The target is the HicA-like toxin of a bacterial HicAB toxin-antitoxin system.

Target sequence: MSKIEKLLLKLRRKPAPTDFTWDDLITLTRRAGFNESCTGGSHYMFQHESGYLFRASKTHPSGLLKMYQIRGAIEALKAVGFIPEGSDDEN

Starting nanobody, numbered sequentially along the chain: EVQLVESGGGVVQPGGSLRLSCAASGFLTRNFFSYWYRQAAGIERELIASILRGGITNYVDSVKGRFTISRDNSENTMYLQMNSLRAEDTGLYYCAAVRNTVLGRLEYWGQGTLVTVSS

The predicted pose of the binder on its target:
Amino acid sequence: MSKIEKLLLKLRRKPAPTDFTWDDLITLTRRAGFNESCTGGSHYMFQHESGYLFRASKTHPSGLLKMYQIRGAIEALKAVGFIPEGSDDEN
Amino acid sequence: EVQLVESGGGVVQPGGSLRLSCAASGFLTRNFFSYWYRQAAGIERELIASILRGGITNYVDSVKGRFTISRDNSENTMYLQMNSLRAEDTGLYYCAAVRNTVLGRLEYWGQGTLVTVSS
């Protein structure tokens, strides 16, 4: 199982992970076709090649994603087709 | 076998209409970003319209208001409705489908269908 497959499984784990890092998010979103840029302070814009936009803020000092950020990331990955329609996480 | 097949091209007078089809096999278009490109003689290929997974559409200014991209997921087919055609719309029209996956980028292209707008 590849690193990306493991990260996606971790992101979609139930219950949600408490140790999903910002670097893990960057790794997944880049594979999915996003490019991230800092828009000020800890705030980032993730722009998908399709034009889809997703914003997130890096949490200091831990760099760990909060639950709502995990949910937002899953939503973004579904919206761009990285997570296919009819995926298991909806059951 | 993965395949995209364009159809519906032809010769039409200025002000006329054509509907292009792009039929996909071997994959489901609903998980892809779908695009129409055109290429006139001696010019680089130009993106003209796109449709996102959720049905959001984008157009270049030169076709906005005249062309409509759409997708029928049940037929696994994308369409380009072209109205108010002009001589400068003449060219070879390609459809493309793109998806990033955990295993990498998938990118499929059709062979193109010729549209000629002549007086």

All structures and changes in binding described here are computed, not measured.

## Step 1: R99K/N100D

If R99K/N100D is made, the binder is predicted to bind the target far worse. In the starting CDR3, Arg99 hydrogen-bonds to the backbone of target Gly81, and Asn100 to target Glu49 and the Ala32 backbone. The variant cannot be placed reliably, perhaps because Asp100 brings a negative charge toward that glutamate.

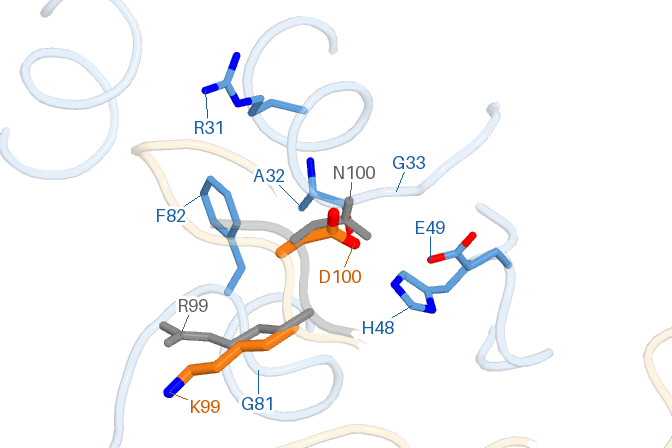
R99K/N100D near target Ala32, Glu49 and Gly81, with old side chains gray, new ones orange and target residues blue. Throughout, dashed lines are the polar contacts of just the one model drawn; the text counts only contacts that most of the models share.

## Step 2: R30A/N31V/L52E

Basically, R30A/N31V/L52E pushes predicted binding downward. In CDR1, Arg30 has no lasting contact and Asn31 only grazes the target, while CDR2 Leu52 rests against target Ser50. Charging that hydrophobic position is a plausible cost, but the variant's placement is too uncertain to tell.

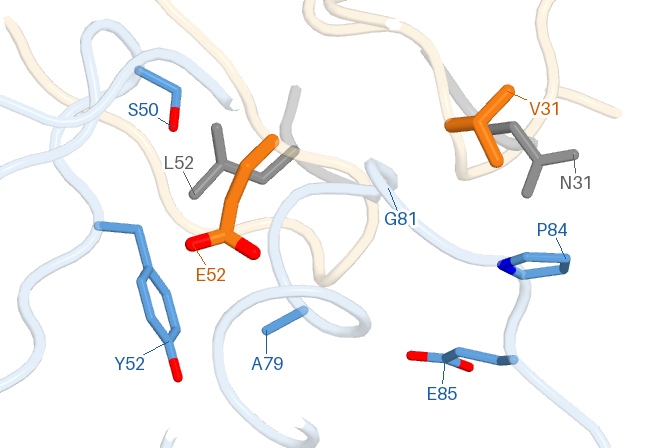
N31V and L52E near target Ser50, Gly81 and Glu85.

## Step 3: V98P/T101V/R105F

Against the target, the V98P/T101V/R105F variant is expected to perform far worse than the running best. Binder Val98 and Thr101 make only glancing contacts, but Arg105 forms a salt bridge with target Glu49 that phenylalanine cannot make. Proline may also distort CDR3, and no dependable complex emerges.

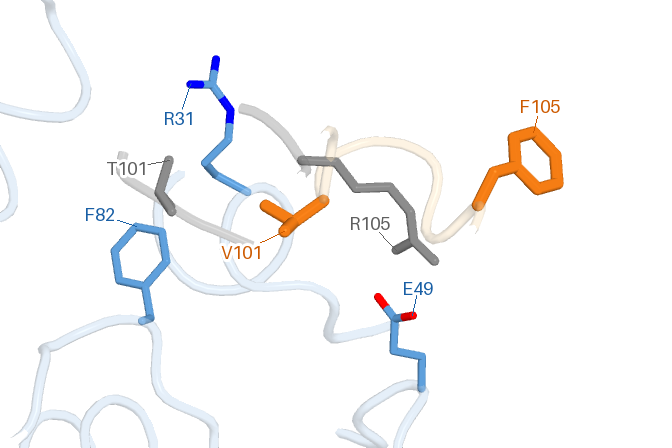
T101V and R105F laid onto the earlier pose, near target Arg31, Glu49 and Phe82.

## Step 4: N31S/R53P/R105G

Following N31S/R53P/R105G, the modelled complex shows greatly impaired binding. Binder Arg105 is removed again, along with Arg53, which hydrogen-bonds to the target backbone at Lys78 and Ile83. Neither replacement offers a side-chain donor, and the binding mode is unresolved.

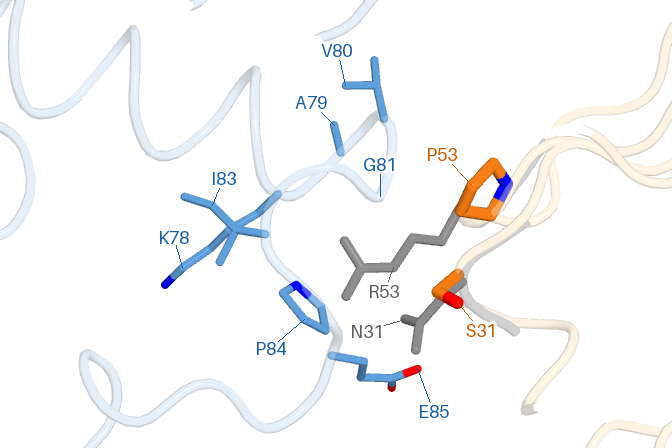
R53P and N31S laid onto the earlier pose, near target Lys78, Ile83 and Glu85.

## Step 5: L52D/R53Y/N100Y

If L52D/R53Y/N100Y is made, the binder is expected to bind far worse. Tyrosine may be too large for the spot binder Asn100 occupies against target Ala32, and Asp52 replaces hydrophobic packing with a charge. There is no trustworthy pose to help separate these effects.

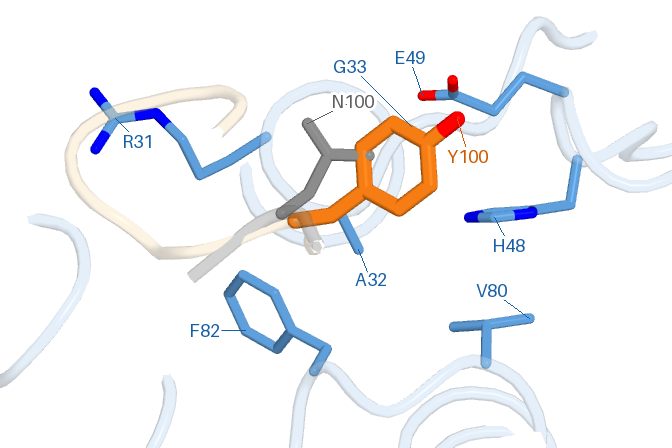
N100Y laid onto the earlier pose, near target Ala32, His48 and Glu49.

## Step 6: R99S/L103I

Basically, R99S/L103I leaves predicted binding about where it is, and the start remains the running best. Binder Ser99 gives up the hydrogen bond to target Gly81, which suggests that bond is dispensable, and Ile103 holds no contact. Binder Asn100 trades its bond to target Glu49 for one to the Arg31 backbone.

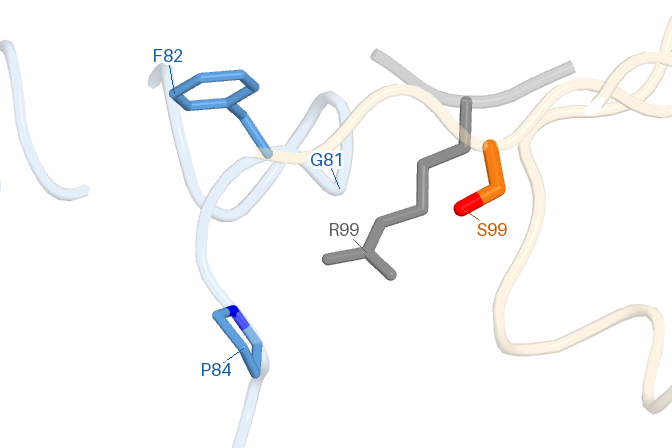
R99S near target Gly81, Phe82 and Pro84.

## Step 7: T29S/R53D/L103F

Against the target, the T29S/R53D/L103F variant is predicted to perform far better than the running best, and it is carried forward. Binder Phe103 lies against Glu5 on a target helix that leucine only brushed. Binder Asn31 and Ser50 gain packing on target Gly81 and Ser50, respectively. Neither Ser29 nor Asp53 of the binder holds a contact, and the Arg53 hydrogen bonds are gone, so the contacts explain this large gain only in part.

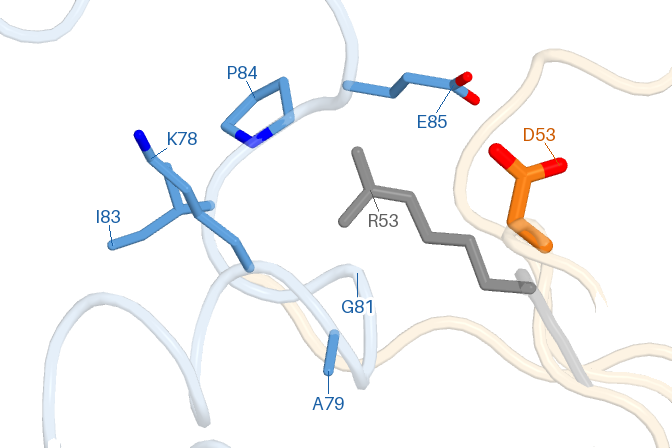
R53D near target Lys78, Ile83 and Glu85.

## Step 8: L52F/N100D

Following L52F/N100D, the complex shows sharply impaired predicted binding. Binder Leu52, now against target Tyr52, becomes bulkier, and aspartate again replaces the asparagine bonded to target Ala32 and Glu49. No reliable pose results. As in step 1, exchanging an amide donor for a negative charge is a likely cause.

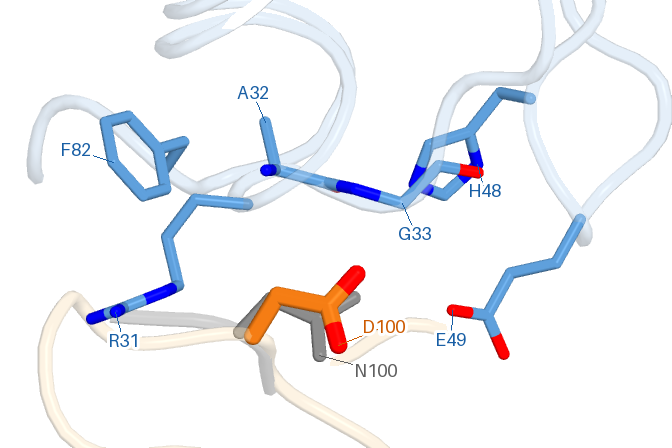
N100D laid onto the earlier pose, near target Ala32 and Glu49.

## Step 9: F33V/D53R

If F33V/D53R is made, the binder is predicted to bind far better, and this variant becomes the running best. Binder Phe33 leans on target His48 and Glu49, whereas Val33 meets target Val80. Binder Leu52 adds contacts with target Ala79 and Val80, and the restored Arg53 lies along target Glu85. The smaller valine may let these hydrophobic surfaces close together, although its share cannot be separated from the arginine's.

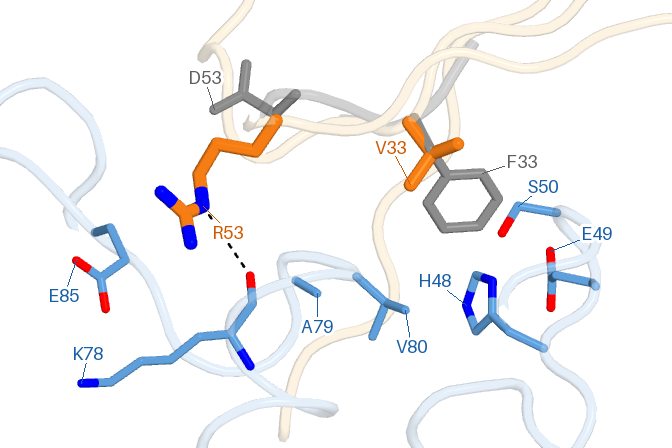
F33V/D53R near target His48, Val80 and Glu85.

## Step 10: L52D/N100S

Basically, L52D/N100S pushes computed binding steeply downward. Binder Asp52 only skims the target patch of Tyr52, Ala79 and Val80 that leucine covers, and binder Ile56 loses target Tyr52. Binder Ser100 still touches target Ala32 but makes neither of asparagine's hydrogen bonds, probably because it is too short.

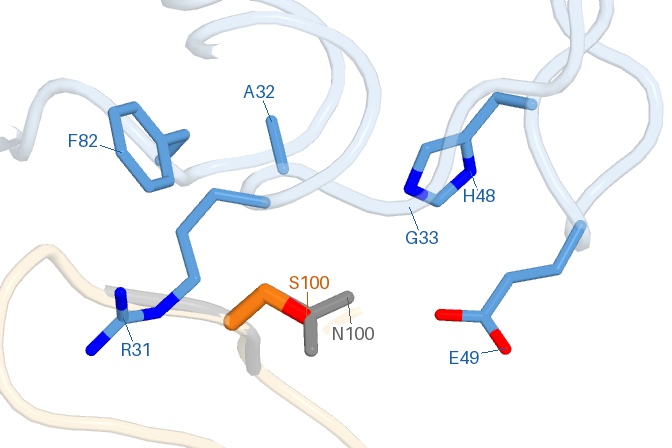
N100S near target Ala32 and Glu49.

## Step 11: L52F/N58Y/R105H

Against the target, the L52F/N58Y/R105H variant is modelled as far worse than the running best. Binder Phe52 exchanges target Ala79 for target Ser50, while Tyr58 keeps the contact with target Gly51. Target Glu49 loses both its salt bridge to binder position 105 and its hydrogen bond to binder Asn100. A new salt bridge from binder Arg53 to target Glu85 apparently does not compensate.

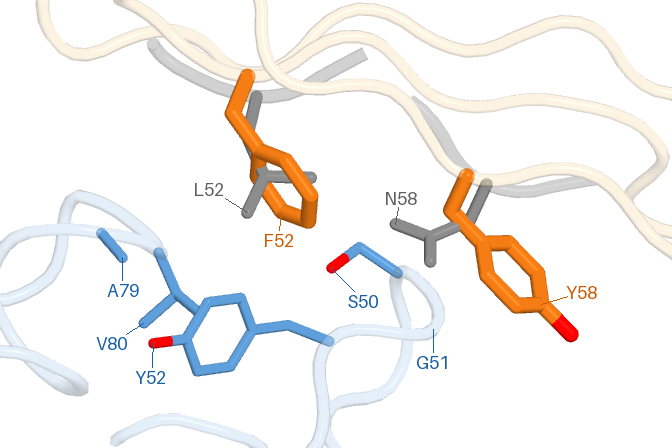
L52F and N58Y near target Ser50, Gly51, Tyr52 and Val80.

## Step 12: S50R/V102T

Following S50R/V102T, predicted binding is severely impaired. Binder Ser50 hydrogen-bonds to the backbone of target Ser50, and binder Val102 nestles among target Ile4, Glu5, Leu8 and Phe82. Arginine may crowd the first site and a hydroxyl may suit the largely hydrophobic second one poorly, but the variant has no clear placement.

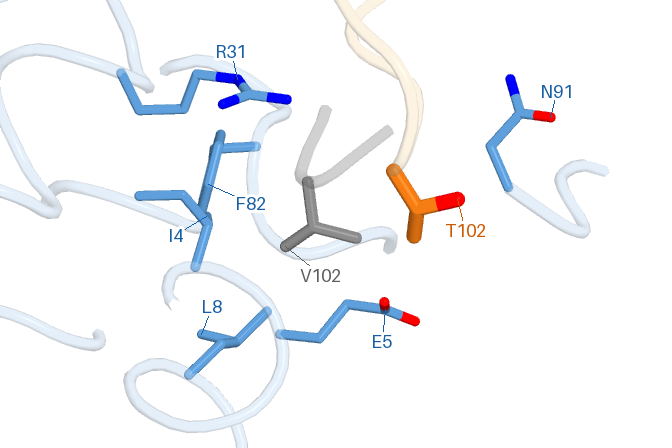
V102T laid onto the earlier pose, near target Ile4, Leu8 and Phe82.

## Step 13: N31D/G55D/N58F

If N31D/G55D/N58F is made, the binder is expected to bind about equally well, so the changes are not kept. Binder Asp31 retains the bond to the backbone of target Glu85, but sits near its like charge and loses target Asp89. Binder Asp55 holds no contact. Added contacts from binder Phe58 to target Ser50, and from Arg53 to target Lys78 and Ile83, may offset the cost.

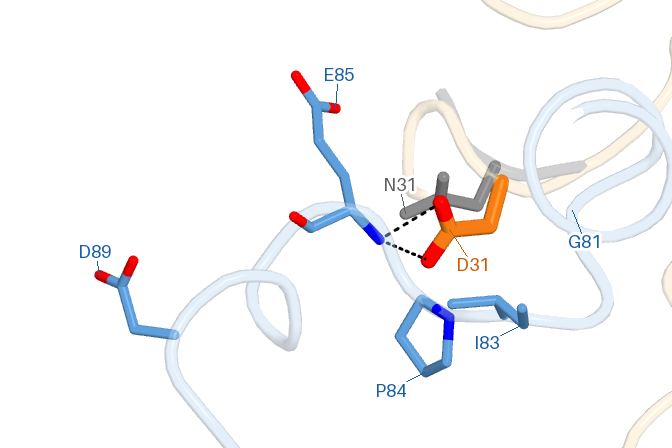
N31D near target Pro84, Glu85 and Asp89.

## Step 14: S29H/S50L

Basically, S29H/S50L pushes modelled binding downward. Each binder serine gives up a hydrogen bond, Ser29 to target Asp89 and Ser50 to the backbone of target Ser50. Leucine still packs there but has no hydroxyl, and new polar contacts from binder Asn31 and Arg53 seem not to cover the losses.

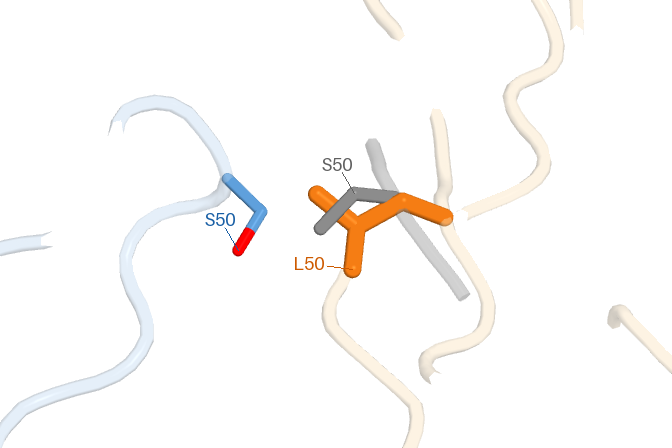
Binder S50L beside target Ser50.

## Step 15: I56Y/R99L/F103Y

Against the target, the I56Y/R99L/F103Y variant is predicted to perform on par with the running best, which stays in place. Binder Tyr56 keeps the contact with target Tyr52, and Leu99 touches target Gly81 without bonding to it. Binder Tyr103 adds a hydrogen bond to target Glu5. These positions appear tolerant, though opposing effects could cancel.

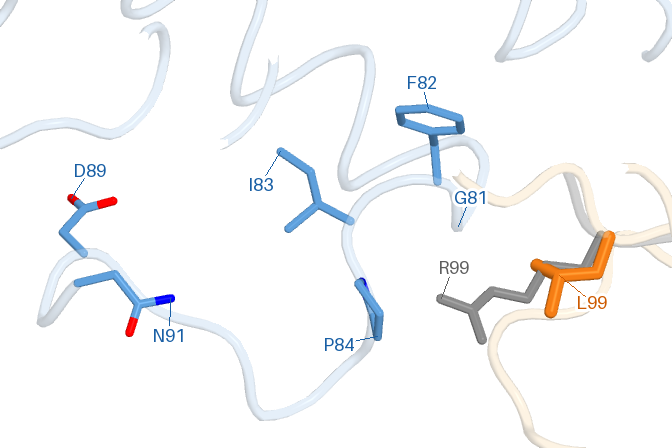
R99L near target Gly81, Phe82 and Pro84.

## Step 16: V33W/S50G/G104K

Following V33W/S50G/G104K, the computed complex shows much weaker binding. Binder Trp33 leaves target Val80 for His48, Glu49 and Ser50, resembling the earlier phenylalanine, and binder Gly50 loses the serine's hydrogen bond. Binder Lys104 reaches target Glu90, but Tyr35, Leu52 and Asn100 of the binder each lose a packing contact. The large ring may be holding the surfaces apart.

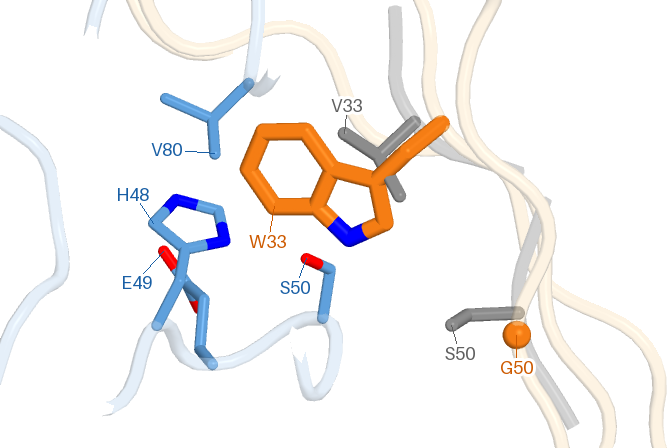
V33W and S50G near target His48, Glu49, Ser50 and Val80.

## Step 17: L52I/F103L

If L52I/F103L is made, the binder is predicted to bind about as well, and the running best stands. Binder Ile52 keeps hydrophobic contact with target Tyr52 and Ala79, while Leu103 only grazes target Glu5 and Arg31. This argues against crediting Phe103 alone for step 7.

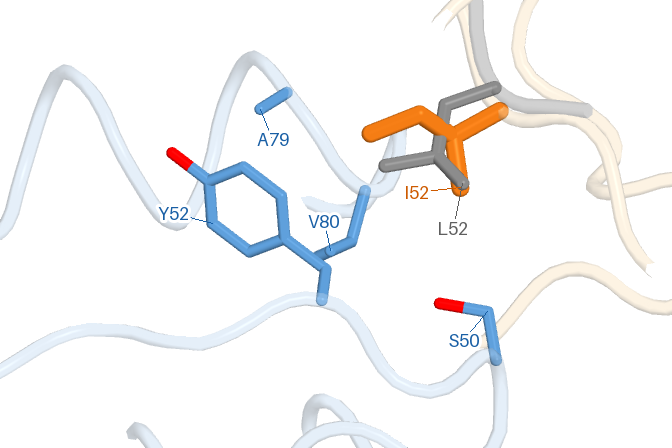
L52I near target Tyr52, Ala79 and Val80.

## Step 18: R99Y/V102I

Basically, R99Y/V102I moves predicted binding neither way, and it is not kept. Binder Ile102 packs against the same four target residues as valine, though without the backbone hydrogen bond to target Arg31. Binder Tyr99 trades the bond to target Gly81 for contact with target Pro84, again suggesting latitude at this position.

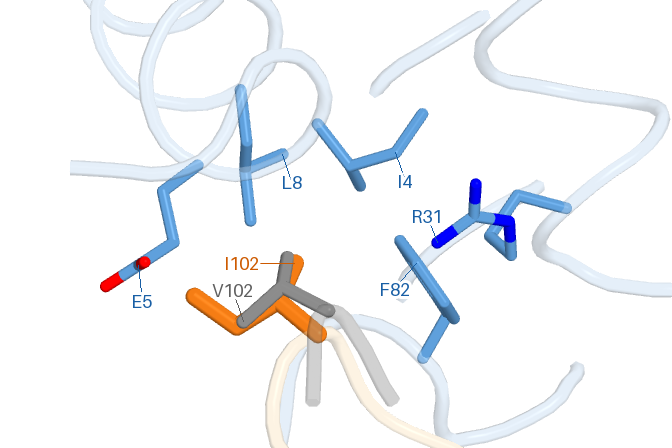
V102I near target Ile4, Glu5, Leu8 and Phe82.

## The best design

The best design overall is that of step 9. It differs from the start by T29S/F33V/L103F and is predicted to bind far better, with a confidently modelled interface.

Final sequence: EVQLVESGGGVVQPGGSLRLSCAASGFLSRNFVSYWYRQAAGIERELIASILRGGITNYVDSVKGRFTISRDNSENTMYLQMNSLRAEDTGLYYCAAVRNTVFGRLEYWGQGTLVTVSS

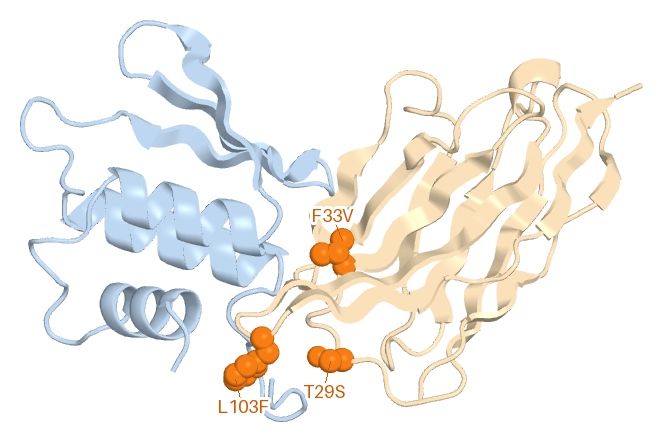
The whole final complex, with the target pale blue, the binder pale orange and the side chains changed by T29S/F33V/L103F as orange spheres.

## What this target wants

Because every step combines changes, preferences at single positions are inferences. The predictions favor modest aliphatic side chains on two target patches. Binder Val33 and leucine or isoleucine at 52 cover the patch formed by target Tyr52, Ala79 and Val80. Valine or isoleucine at binder position 102 fits against target Ile4, Leu8 and Phe82.

Around these patches they favor hydrogen-bond donors facing exposed backbone and acidic side chains. Binder Ser50 and Asn100 bond to the target backbone at Ser50 and Ala32, and binder Arg105 pairs with target Glu49. Every variant that replaces one of these three is predicted to bind worse. Binder Ser29, Asn31 and Arg53 also meet the target's acidic tail at Glu85 and Asp89, though the evidence that they are needed is weaker. Binder positions 99 and 103 accept several side chains.

On the binder, the predictions disfavor large rings at 33, acids or phenylalanine at 52, threonine at 102, and aspartate at 100, where it would face target Glu49.